Mutational analysis of a minibinder designed against a Sordariomycetes SSCRP protein

The surface covered by the binder is a patch of strands and loops, with a helical stretch at one edge, on an SSCRP protein from Sordariomycetes. The 65-residue minibinder lay across it with two helices joined by a loop. All structures and outcomes described here were computed, and none was measured in an experiment.

Target sequence: MHFTSSIAQAILCLSVTVNASIAIGNQIREGKSHFNVAWVEGVSPCQGDVEIALESSKLCNQNFQLNGESYYLVGCTDPNTGYAQKPQRLRRVKDNSLYGTCAPVSKKTINCKGSTHDVVKRYICG

Starting binder sequence: NELIEQLEASMRQYARADRRYQRMVEAYENGNGDEESEREARELAKEIVEIQDTNEALIAAIAAQ

The predicted pose of the binder on its target:
Amino acid sequence: MHFTSSIAQAILCLSVTVNASIAIGNQIREGKSHFNVAWVEGVSPCQGDVEIALESSKLCNQNFQLNGESYYLVGCTDPNTGYAQKPQRLRRVKDNSLYGTCAPVSKKTINCKGSTHDVVKRYICG
Amino acid sequence: NELIEQLEASMRQYARADRRYQRMVEAYENGNGDEESEREARELAKEIVEIQDTNEALIAAIAAQ
Repeated sequence: MHFTSSIAQAILCLSVTVNASIAIGNQIREGKSHFNVAWVEGVSPCQGDVEIALESSKLCNQNFQLNGESYYLVGCTDPNTGYAQKPQRLRRVKDNSLYGTCAPVSKKTINCKGSTHDVVKRYICG
Repeated sequence: NELIEQLEASMRQYARADRRYQRMVEAYENGNGDEESEREARELAKEIVEIQDTNEALIAAIAAQ
């Protein structure tokens, strides 16, 4: 004899969203910082970086365009460490939706032969 | 009153997480980061954002009383 019972199972289906991570850093020209920049993680920043703002300017709440879409960083606090503000979130300008959270990474200089600048990676958002 | 106590606890949690995050940023500026610590930093960044969302929700709930 089979007993009949209805068991409602909640199956959490997570949609896998493939968002490229976006790296944040600064240009170095002749050993000096220049612009804060963004680029797609996995793509060379040497010619693919986009300018966010001058290094002396606020990093957050500055619109920048990458791959045809505009973004801005939020949650910067006054940094006690180096150039970078501490960005917390990357958002899309279109609808202010969250693109990803930002975390620091080991400071890494990317040497760019044949370019006007090298790039230092500081954060990754994604 | 329960909401205020929850907010105070959440604010203390935020302060601890933020101090840890600041130490990690300082370590990276001094060249003391590695792949394992970068994974920890990403998890901590998510935790901080979650605490901030909790704080905002508690503030809104208190204001609605």

In the starting model, helix 1 of the binder set Tyr21, Val25 and Tyr28 against the target's Pro104, while helix 2 ran from the target's Ser106 past Ala103 to Gln88 and Arg89. Each mutant was made from the best design so far and compared with it.

The D18Y/E47R mutant came out far ahead in the prediction. Asp18 in helix 1 had made no lasting contact, whereas the larger Tyr18 grazed the target's Thr77, Lys86 and Gln88. Position 47 in helix 2 had no steady partner before or after, and the backbone of binder Asp34 gained a hydrogen bond to target Ser106. These modest contacts did not explain so large a gain, and neither mutation could be credited alone. Both were carried forward.

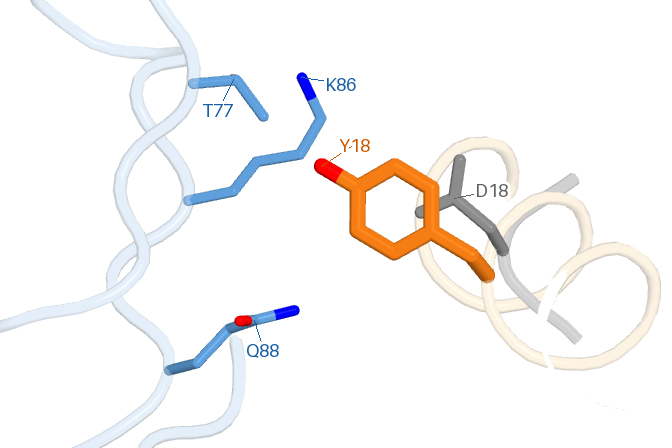
D18Y beside target Thr77, Lys86 and Gln88, with the old side chain in gray, the new one in orange and target residues in blue. Here and below, any dashes link polar atoms that lie close in one sampled model; only those that persist from model to model count as bonds in the text.

Y21M ranked far lower. Tyr21 had rested against the target's Lys86 and Pro104 and hydrogen-bonded to the backbone of its Cys102. With methionine, the binder could not be placed reliably. A flexible side chain with neither ring nor hydroxyl probably could not replace this combination of packing and polar anchoring.

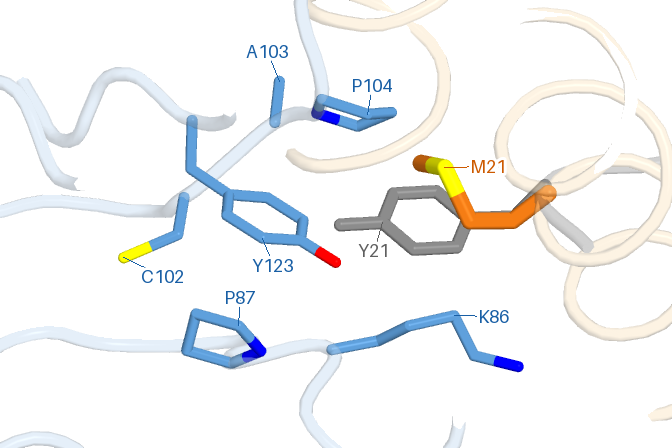
Y21M with target Lys86, Pro87, Cys102, Ala103, Pro104 and Tyr123.

With V25N, computed binding went down sharply. Val25, one helical turn further along, had also lain against target Lys86 and Pro104, and this mutant likewise lacked a dependable bound arrangement. A polar amide was presumably ill suited to the nonpolar proline ring and the hydrocarbon part of the lysine.

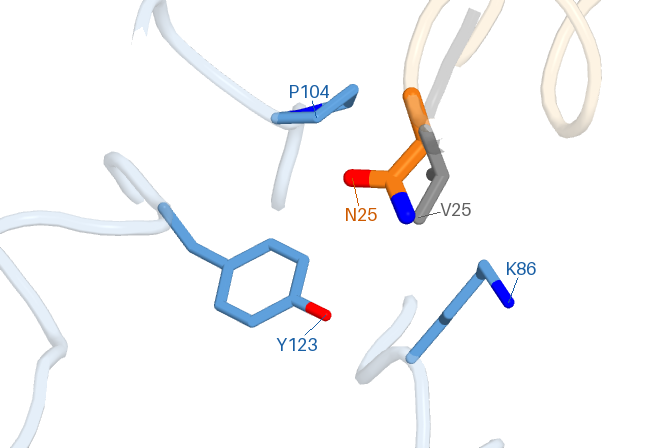
V25N with target Lys86, Pro104 and Tyr123.

Y28F was expected to enhance affinity. Phe28 kept the tyrosine's contacts with target Pro104, Val105 and Ser106 and added a backbone-to-backbone hydrogen bond with Lys107. Target Ser106 exchanged hydrogen bonds with binder Asp34 and Glu38 for bonds to the backbones of Gly31 and Gly33, and binder Tyr18 settled onto target Thr77. Removing the hydroxyl may have let the end of helix 1 and the loop seat better. The mutation was retained.

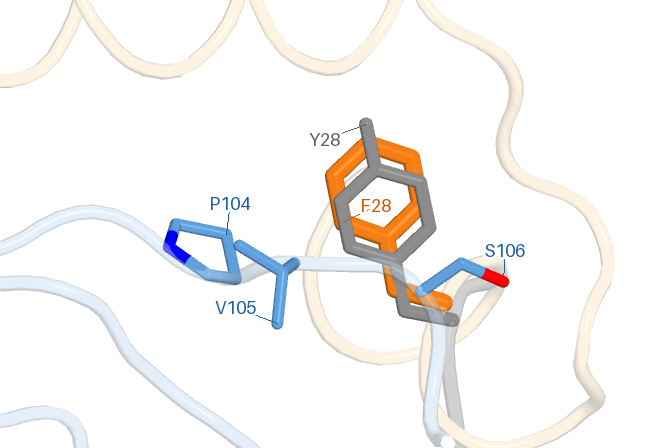
Y28F with target Pro104, Val105 and Ser106.

Q22D left the ranking essentially unchanged. In helix 1, Asp22 replaced the glutamine's packing against target Lys86 with a salt bridge, while binder Gly31 lost its bond to target Ser106. The charge pair brought no net benefit, and Gln22 stayed.

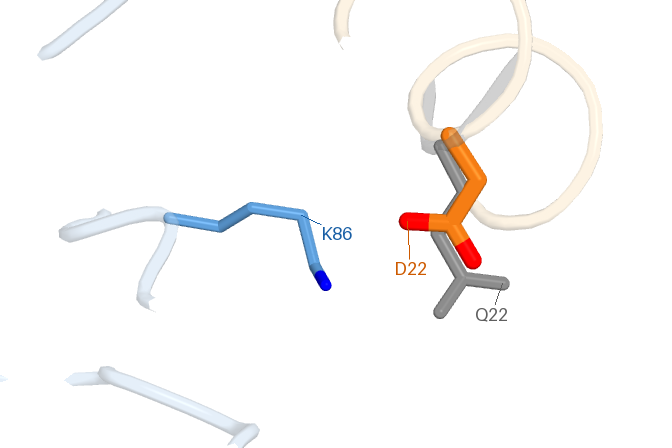
Q22D with target Lys86.

For N32G/E38D/R42M, the modelled interaction got stronger. Loop position 32 only brushed target Ser106 with either residue. In helix 2, the shorter Asp38 kept the contact with target Val105 and the bond to the Ser106 backbone, and also packed against and hydrogen-bonded to the serine itself. Met42 extended the arginine's contact with target Ala103 to Ile124, a plausible nonpolar match. Binder Val25 and Phe28 reached target Tyr83, although contacts made by binder Tyr14, Tyr18 and Gln22 loosened. The individual contributions were unresolved, and the triple mutant became the best design so far.

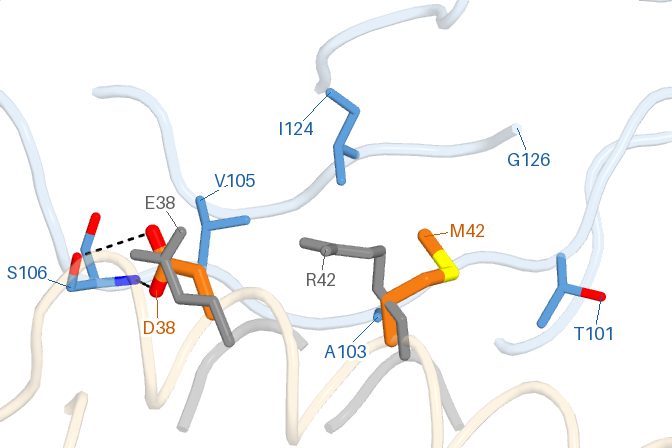
E38D and R42M with target Thr101, Ala103, Val105, Ser106, Ile124 and Gly126.

D53W fell far behind in the prediction. Asp53 in helix 2 had formed a salt bridge with target Arg89, whereas the tryptophan found no stable partner. A new salt bridge between binder Glu29 and target Arg122 did not compensate, suggesting that charge mattered more than bulk at position 53.

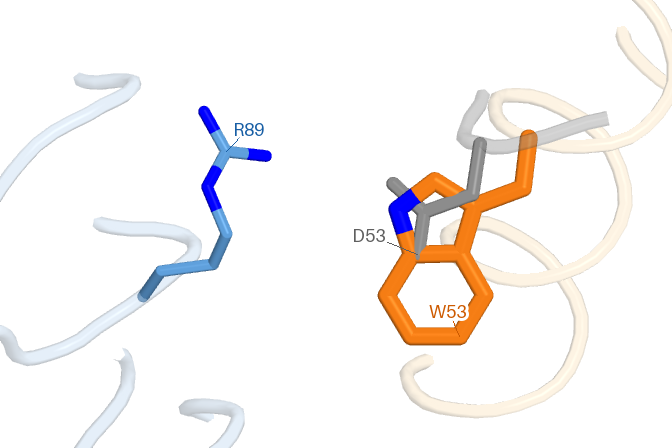
D53W with target Arg89.

The D34H/K46Q mutant ranked much lower. Loop position 34 remained in only glancing contact with target Ser106. Lys46 in helix 2 had lain against target Thr101, and Gln46 hydrogen-bonded to it instead. The backbone of binder Val49 gained a bond to target Arg89, but Met42 came away from target Ile124. Lost packing may have outweighed the new bonds, though the cost could not be assigned to either mutation.

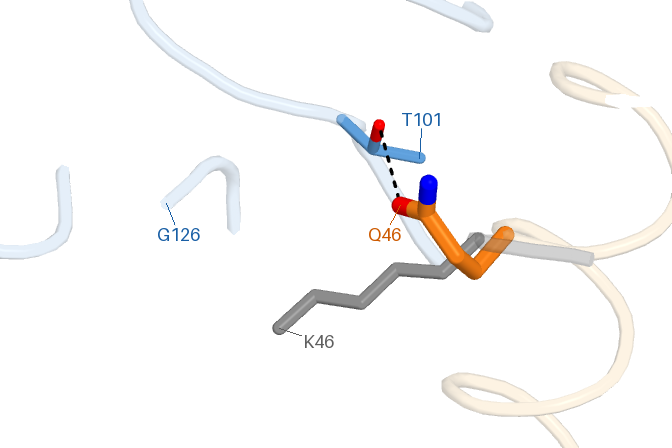
K46Q with target Thr101 and Gly126.

Y18L/E29Q was predicted to reduce affinity greatly. Of the tyrosine's light contacts, Leu18 kept only that with target Gln88, while Gln29 lay against target Tyr83 as Glu29 had. Binder Val25 and Phe28 both lost Tyr83, although Tyr21 and Gln22 gained hydrogen bonds to the target's Pro87 backbone and Lys86, respectively. Helix 1 may have shifted, again trading nonpolar contact for polar bonds.

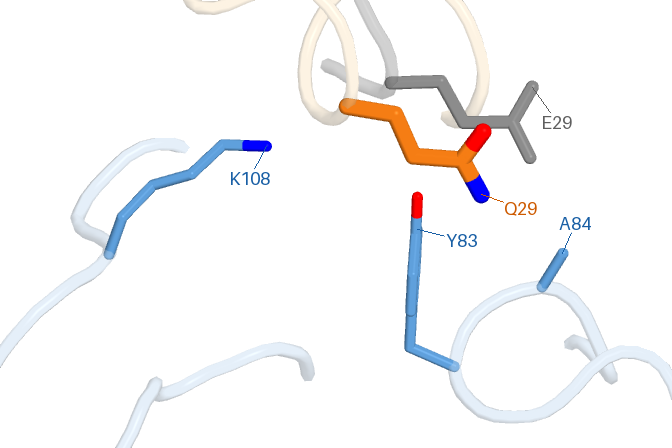
E29Q with target Tyr83, Ala84 and Lys108.

Q22N/D38E came out about level in the prediction. Asn22 hydrogen-bonded to target Lys86, which Gln22 had by then only skimmed. Glu38 preserved the hydrogen bonding to target Ser106 but no longer packed against it, and binder Met42 picked up target Thr101. Either acid thus seemed workable at position 38. Neither mutation was kept.

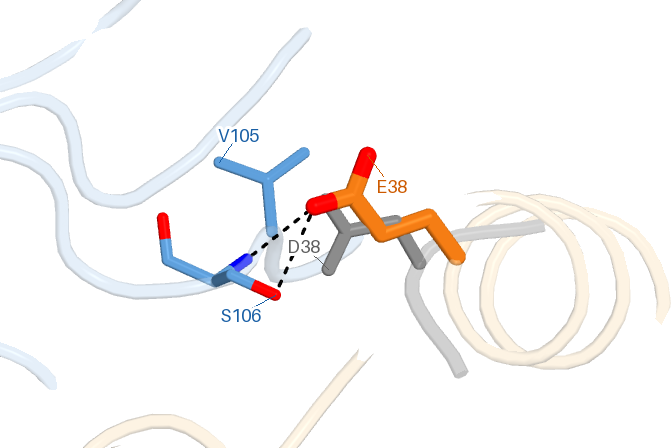
D38E with target Val105 and Ser106.

Computed binding dropped steeply for Y14R/Q52R. Position 14 in helix 1 just reached target Gln88 with either side chain. Gln52 in helix 2 had hydrogen-bonded to target Gln88 and Arg89, whereas Arg52 kept only the Gln88 bond and placed a positive charge beside Arg89. Repulsion was a likely contributor, though not separable from the change at position 14. Binder Glu29 again paired with target Arg122.

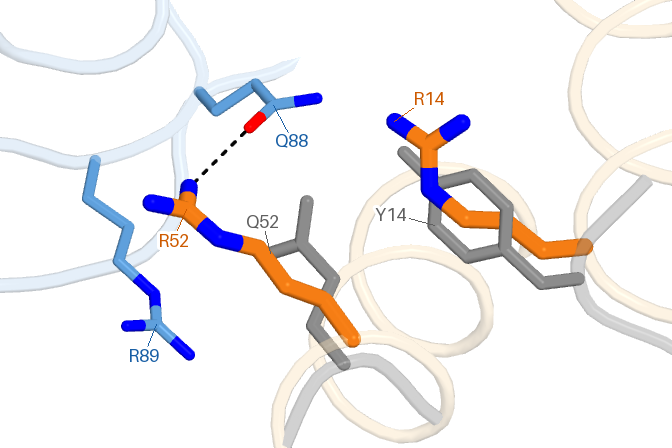
Q52R and Y14R with target Gln88 and Arg89.

With Y18R/Q22E/F28A, the modelled interaction became much weaker. Arg18 and Glu22 lay against target Thr77 and Lys86, respectively, but Ala28 retained only faint contacts where the phenyl ring had covered target Tyr83, Pro104, Val105 and Ser106. Binder Val25 and Glu29 also left Tyr83, and added contacts from Tyr21 did not make up the difference. Loss of the ring was a plausible cause, but was not isolated.

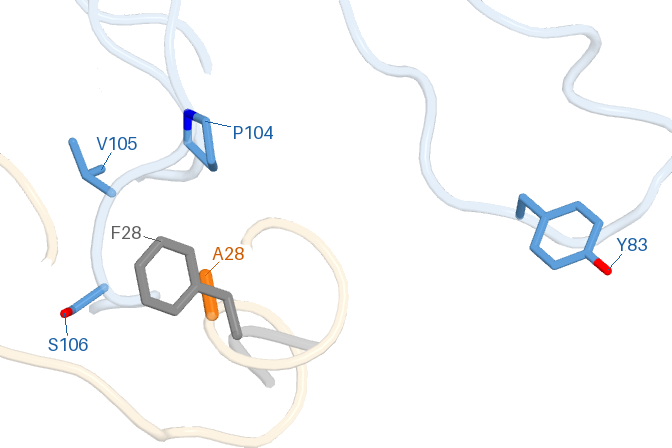
F28A with target Tyr83, Pro104, Val105 and Ser106.

Q22D, now in the background containing Asp38 and Met42, ranked about the same as the best design so far. A marginal contact with target Lys86 became a salt bridge, perhaps too exposed to solvent to add much. It was not adopted.

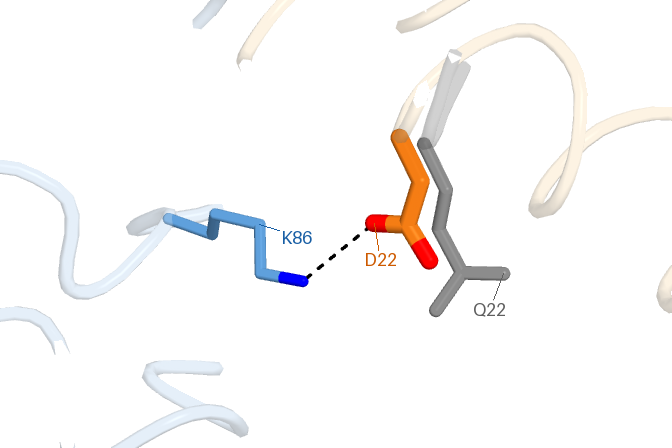
Q22D with target Lys86.

F28D came out far behind in the prediction. The ring's packing against target Tyr83 and Pro104 through Ser106 was removed, and no trustworthy complex was obtained. A small, charged side chain probably could not fill this largely nonpolar site.

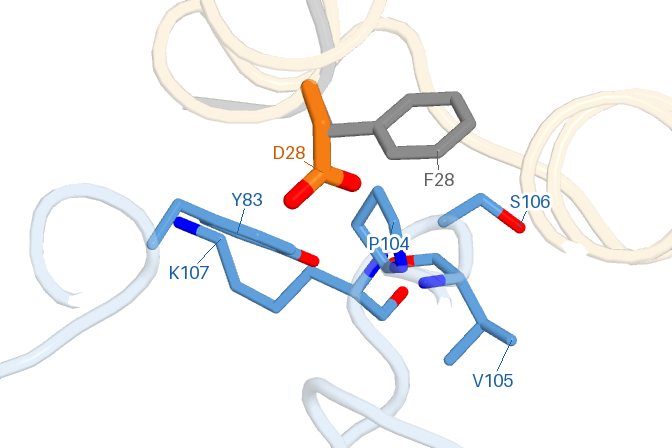
F28D, laid onto the earlier design's pose, with target Tyr83, Pro104, Val105, Ser106 and Lys107.

Q52T was expected to reduce affinity. Threonine, apparently too short, lost the glutamine's hydrogen bonds to target Gln88 and Arg89 and only grazed the arginine. New contacts of binder Tyr18 with target Thr77, and of Glu29 with target Lys107, did not offset this.

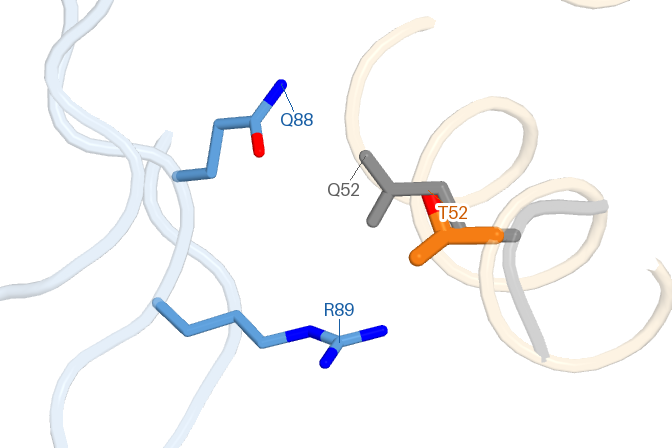
Q52T with target Gln88 and Arg89.

Y14F ranked lower. Without the hydroxyl, the binder's light contact with target Gln88 disappeared, while Glu29 formed a salt bridge with target Arg122. The hydroxyl may have helped near Gln88, but so slight a contact explained the result only in part.

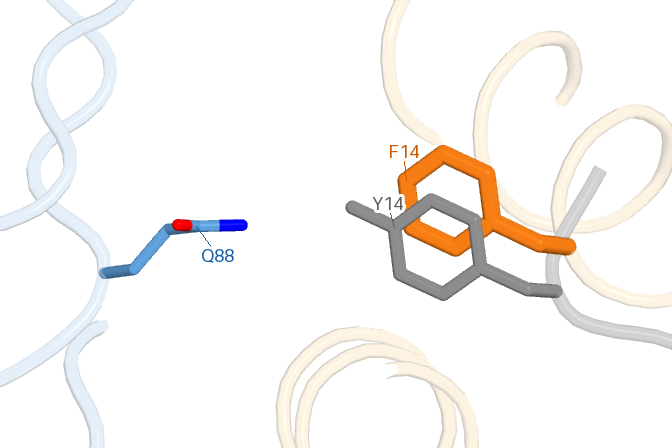
Y14F with target Gln88.

The best design overall was D18Y/Y28F/N32G/E38D/R42M/E47R, which ranked far above the starting design and had a confidently predicted interface.

Final binder sequence: NELIEQLEASMRQYARAYRRYQRMVEAFENGGGDEESDREAMELAKRIVEIQDTNEALIAAIAAQ

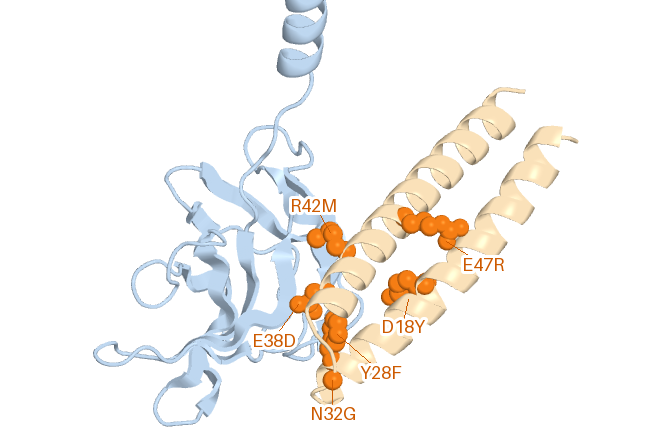
The final complex, with the target in pale blue, the binder in pale orange and side chains that differ from the start as orange spheres.

Taken together, the predictions favored a nonpolar core around the target's Pro104, extending to Tyr83, Lys86 and Val105. On helix 1 of the binder, this meant tyrosine at position 21, a hydrophobic residue such as valine at 25, and an aromatic ring at 28, preferably phenylalanine. On helix 2, Ala41, Met42, Ala45, Lys46 and Val49 continued the packing over target Pro104, Ala103, Ile124, Thr101 and Arg89, although none was tested alone.

At the polar edges, the predictions favored an acid at binder position 38 for target Ser106, a long neutral amide at 52 for Gln88 and Arg89, and an acid at 53 for Arg89. Tyrosine was preferred at 14 and, less certainly, at 18, while position 22 tolerated aspartate as well as an amide. The models argued against small or polar replacements in the core, against removing Arg89's partners or placing a positive charge beside it, and against giving up packing for peripheral hydrogen bonds or salt bridges.